The target is an anti-sigma factor antagonist from Actinoplanes.

Target sequence: MIELSAGPAGVTRVSVTGEIDMDSSDELAAALRDAAERAGTRTVVVDFAGVTFCDSSGIRVLDEAYALTARRRIALQLVRVQPQVRRVLEIVGMTALLTHA

Its site spans two helical stretches and neighboring loops. One stretch presents Ser56, Ile59 and the charged Arg60, Asp63, Glu64 and Arg71. The other offers Arg87 beside hydrophobic Val88, Ile91 and Val92. The loops add acidic Glu19, Asp21 and Asp55, along with Met22 and Phe53.

Starting antibody Fv: VH: DVQLQESGPSLVKPSQTLSLTCSVTGDSIDLLDWSWIRKFPGNRLEYMGYVRTRGKTYYNPSLKSRISITRDTSKNQYYLDLNSVTTEDTATYYCANDLLIYWGQGTLVTVSA VL: DIVLTQSPATLSVTPGNSVSLSCRASQSVSHNLHWYQQKSHESPRLLIKFVDTLLSGIPSRFSGSGSGTDFTLSINSVETEDFGMYFCQQSKRFPVTFGGGTKLEIK

Computed backbone of the complex, before any changes:
């Protein structure tokens, strides 16, 4: 399940629950694109607290979204990432998504 | 650091099953999804399929009736079985994570009578 | 399946010169296009992901451009270690597919 909501001061929040795999990754890709394209968005915060599993399809979507948002000068952040998913992101070199200023 | 190594026979006879093993070191295979890719003579690469941590598999439709990918987490290994091989299955076979970042060195398998 | 067509098949170059390698997709892959290098007796090495993002450790003489169906890998001032095969790969649609490759060889 994926829900978008507006946050304060140019933040668009994307809440994700469940497993991210080939069957669900297109929905995640569309949600992240929609969040980045929402008028006034300066930061997309993706809440992964409910994500228990994320395969390569989901990782690929996150990586593409990071590239897209960087080109538009929009910050993309993952928050509340469960340890197993965080470890996968680290192994594949996507630690920029996990860093907060 | 994640490292992968293919092992198995270098020669298989037509109509037999080609069976390969990928041994993974540096992290648990439960953390990533794992794929098989092959490179034919003439440098054509073909993505064969992958297996998720929980055993769900996705196969290239061109191979769906012949291919099986399995894993054994206690050995930190995953496997390729390709049934009913012909000489056209002669290729270098690679294991890799599904994001295609970490690759094994490849193993040449020749299918010949 | 999405077909990726690379050209030229072989590119002969004197070290120090710059080259461009083409990859064309049979349908749009948006920015889901990646580049690999493979030298003799080695496995493929990911150079560039999502058209233009260099992986850590890849020399800055490599760059990528394009979108949709038409993509280019550029190598500024080719060095002797750059000779080998170059493949493009799309990740827009399963199964992922590769181009037929461009062989970069010494002139």
């Amino acid at each position: 399940m994926i829900e978008l909501s507006a946050g304060p001061a140019g933040v668009t929040r994307v809440s994700v629950t469940g497993e991210i795999d080939m069957d669900s990754s297109d929905e995640l890709a569309a949600a992240l694109r929609d969040a980045a394209e929402r008028a006034g968005t300066r930061t997309v915060v993706v809440d992964f607290a409910g994500v228990t599993f994320c395969d390569s399809s989901g990782i690929r979507v996150l990586d593409e979204a990071y590239a897209l948002t960087a080109r538009r000068r929009i910050a993309l952040q993952l928050v509340r990432v469960q340890p197993q998913v965080r470890r996968v992101l680290e192994i594949v070199g996507m630690t920029a998504l996990l860093t907060h200023a | 650091d994640v490292q992968l190594q293919e092992s198995g026979p270098s020669l298989v006879k037509p109509s037999q099953t080609l069976s390969l093993t990928c041994s993974v070191t540096g992290d648990s295979i439960d953390l990533l999804d794992w794929s098989w890719i092959r490179k034919f003579p003439g440098n054509r690469l073909e993505y064969m399929g992958y297996v998720r941590t929980r055993g769900k598999t996705y196969y290239n439709p061109s191979l769906k009736s012949r291919i099986s990918i399995t894993r054994d987490t206690s050995k930190n290994q995953y496997y390729l079985d390709l049934n009913s091989v012909t000489t056209e299955d002669t290729a270098t076979y690679y294991c890799a994570n599904d994001l295609l970042i970490y690759w094994g060195q490849g193993t040449l398998v020749t299918v010949s009578a | 399946d999405i077909v990726l067509t690379q050209s030229p098949a072989t590119l002969s170059v004197t070290p120090g010169n710059s080259v461009s390698l083409s990859c064309r997709a049979s349908q749009s892959v948006s920015h889901n296009l990646h580049w690999y290098q493979q030298k003799s007796h080695e496995s493929p090495r990911l150079l560039i992901k999502f058209v233009d993002t260099l992986l850590s450790g890849i020399p800055s003489r490599f760059s990528g451009s394009g979108s949709g169906t038409d993509f280019t890998l550029s190598i500024n001032s080719v060095e002797t270690e750059d000779f080998g095969m170059y493949f493009c790969q799309q990740s827009k649609r399963f199964p992922v597919t590769f181009g037929g490759g461009t062989k970069l060889e010494i002139k």

Binder residues are marked HC (heavy chain) or LC (light chain) and numbered sequentially along each chain; unmarked residues belong to the target. All structures are computed, so every effect on binding is a prediction rather than a measurement.

The first candidate, HC L32V/T53Q/D98K with LC F50V, is strongly disfavored by the calculation against the starting design, the initial reference. In the reference, HC Asp98 forms a salt bridge with Arg60, and LC Phe50 lies against Asp63 and Glu64. Lysine may repel Arg60 and valine may cover less of the helix, but the candidate has no reliable pose to confirm either.

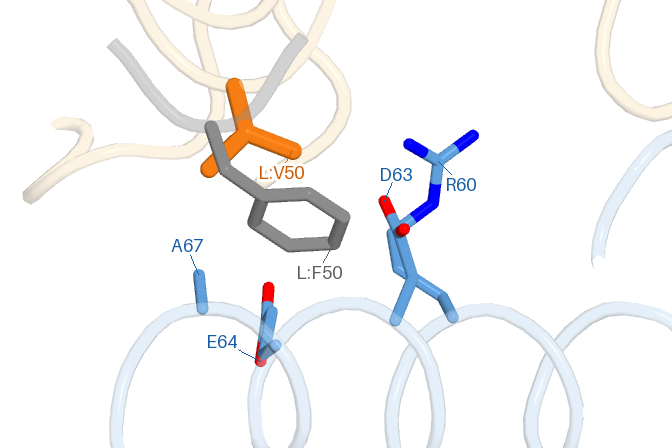
LC F50V near Arg60, Asp63, Glu64 and Ala67, with the old side chain gray, the new one orange and target residues blue. These views use one predicted model apiece and draw its polar contacts as dashes; a bond that most other predictions lack is treated as absent in the text.

Predicted binding is weaker with HC Y50R/Y58F/L99M and LC S91E. HC Leu99 originally nestles among Ser56, Ile59, Arg60 and Val92, and HC Tyr58 rests on Met22, while the other two positions only graze the target. The candidate's placement is uncertain, and no single swap can be blamed.

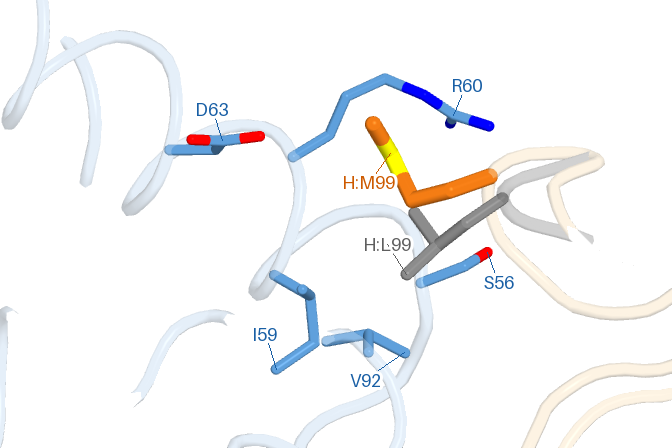
HC L99M, overlaid on the reference pose, near Ser56, Ile59, Arg60 and Val92.

For HC L32N with LC F50H/D52E, the predicted effect is negative. In the reference, HC Leu32 touches Ile91, and LC Asp52 pairs with Arg71. More polar replacements for HC Leu32 and LC Phe50 could weaken packing, although the new contacts are unresolved.

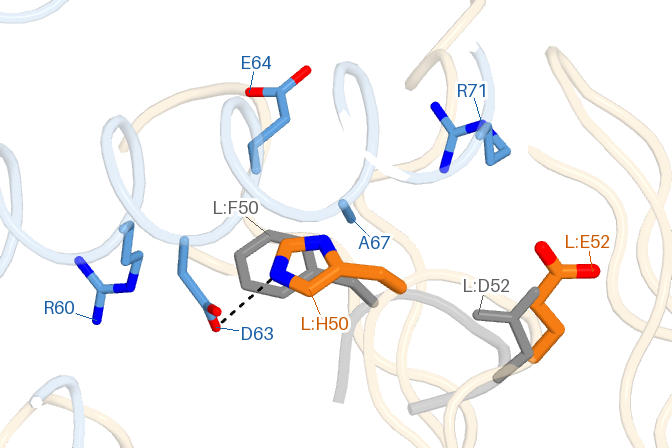
LC F50H/D52E beside Asp63, Glu64, Ala67 and Arg71.

HC R52N/R54N/D98K is less likely to bind, by the model. HC Arg52 forms salt bridges with Glu19, Asp21 and Asp55, and HC Arg54 adds another with Glu19. No dependable pose emerges, but removing both charges while placing lysine near Arg60 plausibly spoils charge complementarity in two places.

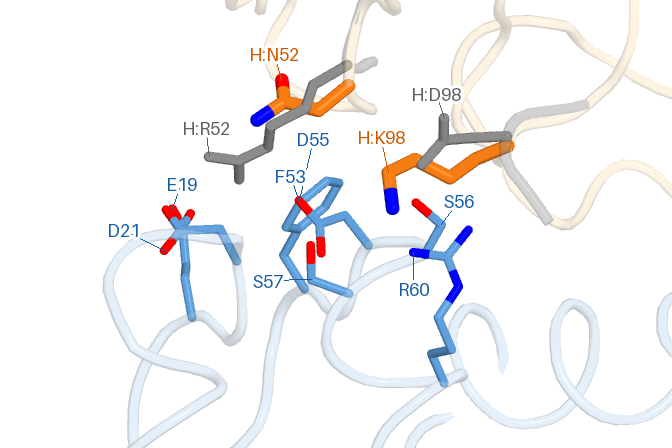
HC R52N/D98K, overlaid on the reference pose, with Glu19, Asp21, Asp55 and Arg60.

The calculation disfavors HC L31V/R52G/L99W and cannot place it with confidence. Glycine cannot supply the salt bridges of HC Arg52, and valine shortens HC Leu31, which reaches Arg87 and Ile91. Tryptophan may also be too bulky for the space near Ile59 and Val92.

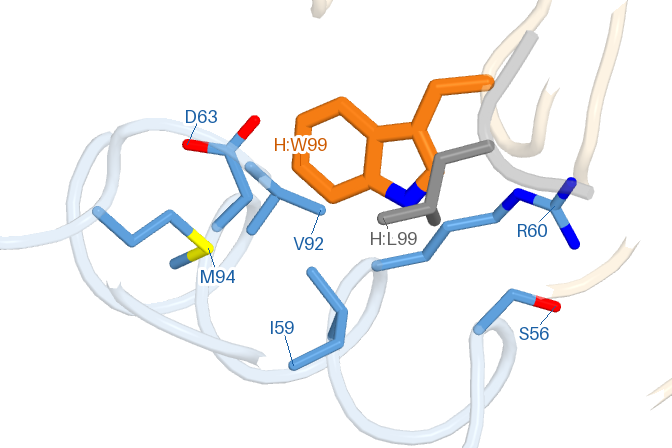
HC L99W among Ser56, Ile59, Arg60, Val92 and Met94.

With HC S28A/R54K and LC H31F, predicted binding is stronger. LC His31 only brushes Arg71, whereas phenylalanine lies across Glu64, Ala67, Leu68 and Arg71. HC position 54 stays positive and trades Glu19 for Asp21, and HC position 28 makes no stable contact in either form. The broader packing may contribute, though it is not isolated, and all three swaps enter the reference.

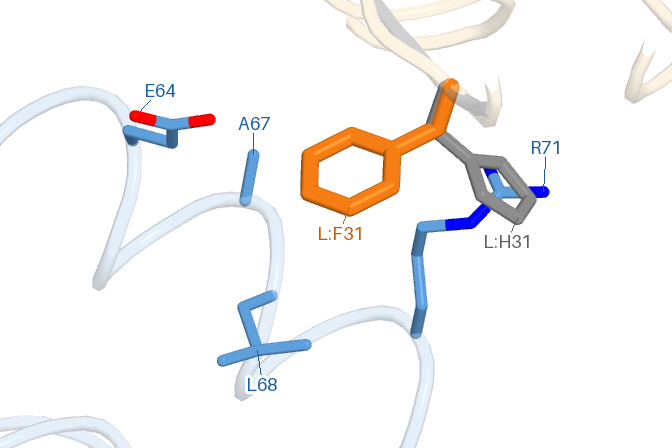
LC H31F with Glu64, Ala67, Leu68 and Arg71, the previous binder overlaid on the new pose.

HC D98N with LC T53V is favored by the calculation and becomes the reference. HC Asn98 gives up the salt bridge to Arg60, but hydrogen-bonds to Ser56 and makes a backbone hydrogen bond with Arg60. HC Asp33 also gains hydrogen bonds to Ser56, and LC Val53 now lightly touches Ala67. A fuller polar network around Ser56 may offset the lost charge pair.

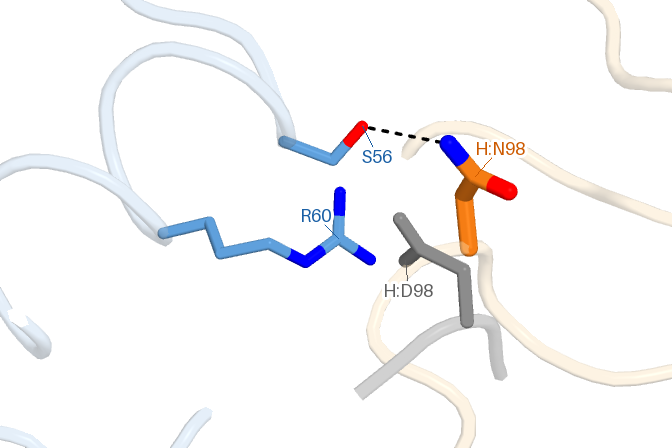
HC D98N beside Ser56 and Arg60.

The predicted effect of HC L31Y/D33F/Y50E/L99E is strongly negative, and its binding geometry is undetermined. Phenylalanine cannot reproduce the hydrogen bonds from HC Asp33 to Ser56. The glutamates may also be costly, since one replaces leucine against nonpolar Ile59 and Val92 and the other falls near acidic Asp55.

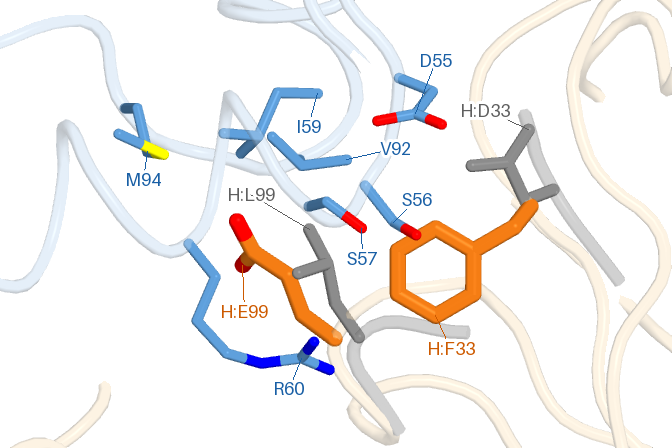
HC D33F/L99E, overlaid on the reference pose, with Asp55, Ser56, Ile59 and Val92.

HC L31T/D33K with LC F50K is far less likely to bind, by the model. HC Asp33 sits near the like-charged Asp55, so lysine could seem suitable, but the aspartate's bonds to Ser56 may matter more. The candidate also replaces HC Leu31 on Val88 and Ile91 and LC Phe50 on Asp63, Glu64 and Ala67. It yields no trustworthy pose, and these costs cannot be separated.

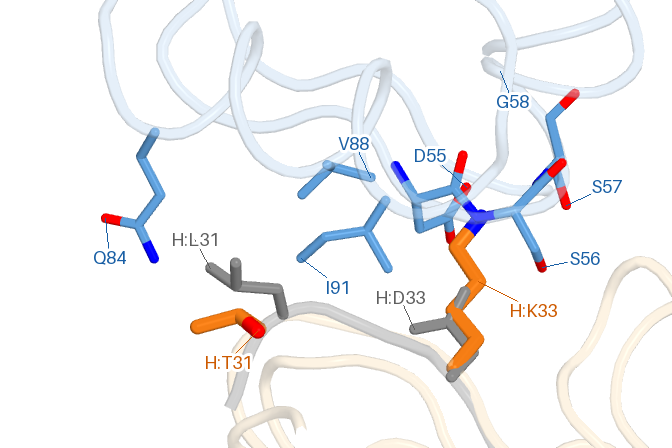
HC L31T/D33K, overlaid on the reference pose, with Asp55, Ser56, Val88 and Ile91.

For HC I101L with LC F31I/N32G/S91D, the predicted effect is positive, and all four swaps carry forward. LC Asp91 adds a salt bridge and a backbone hydrogen bond to Arg60, which serine merely rested against. HC Leu101 meets Val92 more fully, and LC Ile31 reaches Glu64 and Leu68 as well as Arg71, the only contact phenylalanine had retained. These gains appear to outweigh the loss of the LC Asn32 hydrogen bond to Glu64 and of some HC Asn98 contacts with Ser56 and Arg60.

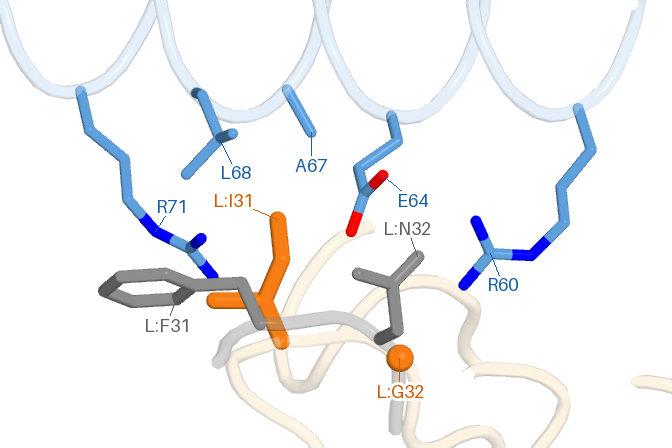
LC F31I/N32G near Arg60, Glu64, Leu68 and Arg71.

Predicted binding is much weaker for HC D33E/R52K/L99R with LC G32L, which has no well-defined pose. Arginine in place of HC Leu99 would bring positive charge beside Arg60. The conservative swaps may matter too, since a changed shape could disturb the bonds from HC Asp33 to Ser56 and from HC Arg52 to Asp21 and Asp55.

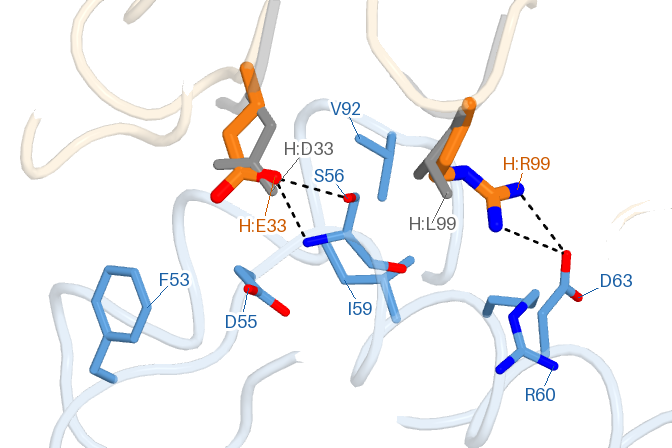
HC D33E/L99R with Asp55, Ser56, Ile59, Arg60 and Val92.

HC L99N with LC I31F/V96L is disfavored by the calculation. HC Asn99 hydrogen-bonds to the Ser56 backbone but loses leucine's contacts with Ile59, Arg60 and Val92. LC Phe31 keeps only Arg71, and LC position 96 has no consistent contact before or after. Elsewhere, LC Val53 settles against Ala67, while HC Leu31 leaves Arg87 and HC Lys56 loses its salt bridge to Asp23. Which change decides the outcome is unclear.

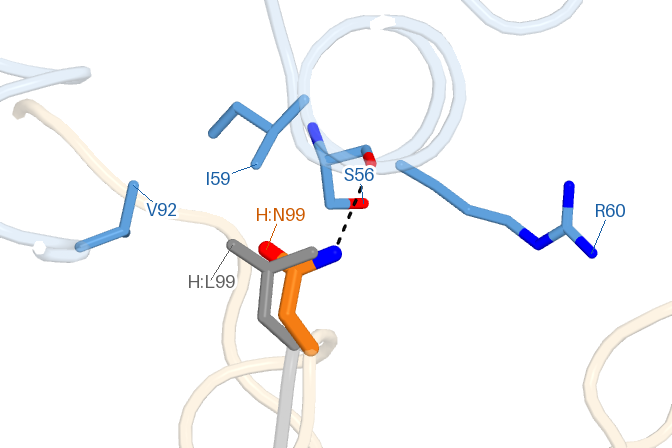
HC L99N beside Ser56, Ile59, Arg60 and Val92.

The calculation strongly disfavors HC L31N/Y102K with LC G32Y/F50L. In the reference, LC Phe50 spans Arg60, Asp63, Glu64 and Ala67, HC Leu31 contacts Gln84, Arg87 and Val88, and HC Tyr102 hydrogen-bonds to the Ile91 backbone. The candidate cannot be positioned reliably, but it probably loosens the hold on both helical stretches.

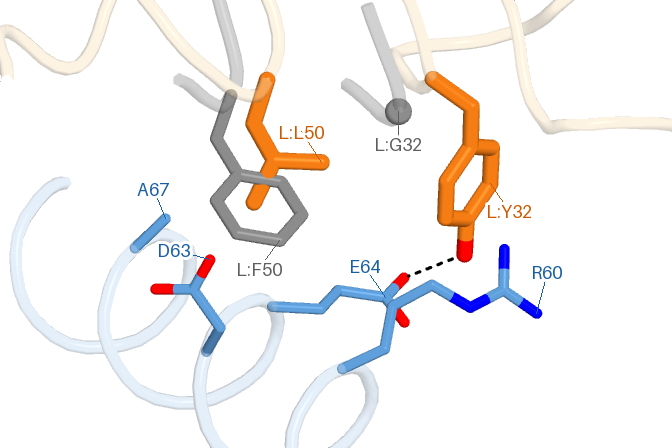
LC G32Y/F50L near Arg60, Asp63, Glu64 and Ala67.

HC L99N with LC V29I/I31F is more likely to bind, by the model, and becomes the reference. HC Asn99 again bonds to the Ser56 backbone, this time keeping contact with Ile59, and LC Phe31 again touches only Arg71. LC Val53 gains Ala67, while HC Leu31 loses Gln84 and Arg87 and HC Tyr50 loses Met22. This candidate differs from the earlier HC Asn99 candidate only by carrying LC V29I instead of LC V96L. Neither position steadily touches the target, so direct contacts do not explain the reversal; an effect on loop shape is possible.

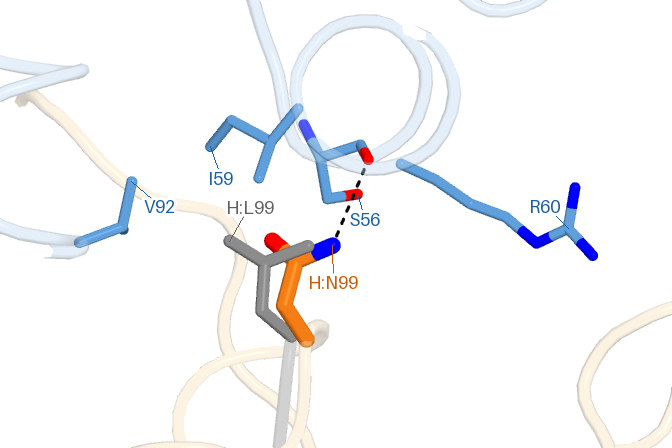
HC L99N with Ser56, Ile59, Arg60 and Val92.

HC K54F/N98Q has a strongly negative predicted effect. HC Lys54 pairs with Glu19 and lies against Phe53, while HC Asn98 hydrogen-bonds to Ser56. Phenylalanine removes the charge, and glutamine may be too long to preserve the hydrogen bond, though no credible pose is available to check.

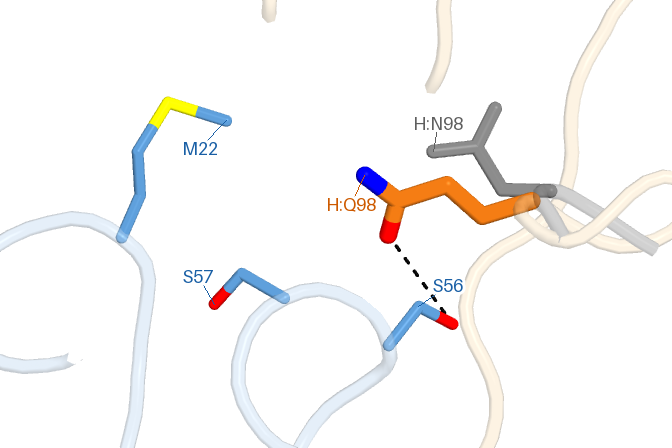
HC N98Q near Met22, Ser56 and Ser57.

The best design overall carries HC S28A/R54K/D98N/L99N/I101L and LC V29I/H31F/N32G/T53V/S91D. Its predicted binding is much stronger than that of the start, and its interface is modeled with confidence.

Final sequence: VH: DVQLQESGPSLVKPSQTLSLTCSVTGDAIDLLDWSWIRKFPGNRLEYMGYVRTKGKTYYNPSLKSRISITRDTSKNQYYLDLNSVTTEDTATYYCANNNLLYWGQGTLVTVSA VL: DIVLTQSPATLSVTPGNSVSLSCRASQSISFGLHWYQQKSHESPRLLIKFVDVLLSGIPSRFSGSGSGTDFTLSINSVETEDFGMYFCQQDKRFPVTFGGGTKLEIK

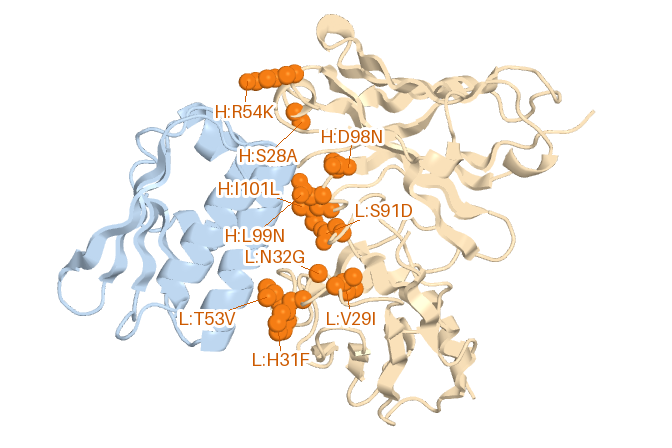
The final complex, with the target pale blue, the binder pale orange and side chains that differ from the start as orange spheres.

Because every candidate combines swaps, the preferences at single positions remain inferences. Around Ser56, the predictions favor short hydrogen-bonding side chains: HC Asp33, HC Asn98 and HC Asn99, with leucine also serving at the last position. They favor positive HC Arg52 and HC Lys54 at the acidic loops and LC Lys49 at Asp63, with HC Asp27, LC Asp52 and LC Asp91 facing Arg87, Arg71 and Arg60, respectively. HC Leu31, HC Leu32, HC Leu101 and HC Tyr102 cover the patch of Val88, Ile91 and Val92, and HC Tyr58 covers Met22. Aromatic LC Phe50 and nonpolar residues at LC positions 31 and 53 line the helix from Arg60 to Arg71.

The predictions disfavor combinations that strip positive charge from HC position 52 or 54, lengthen the side chain at HC position 33 or 98, put bulk or charge at HC position 99, or replace HC Leu31 or LC Phe50.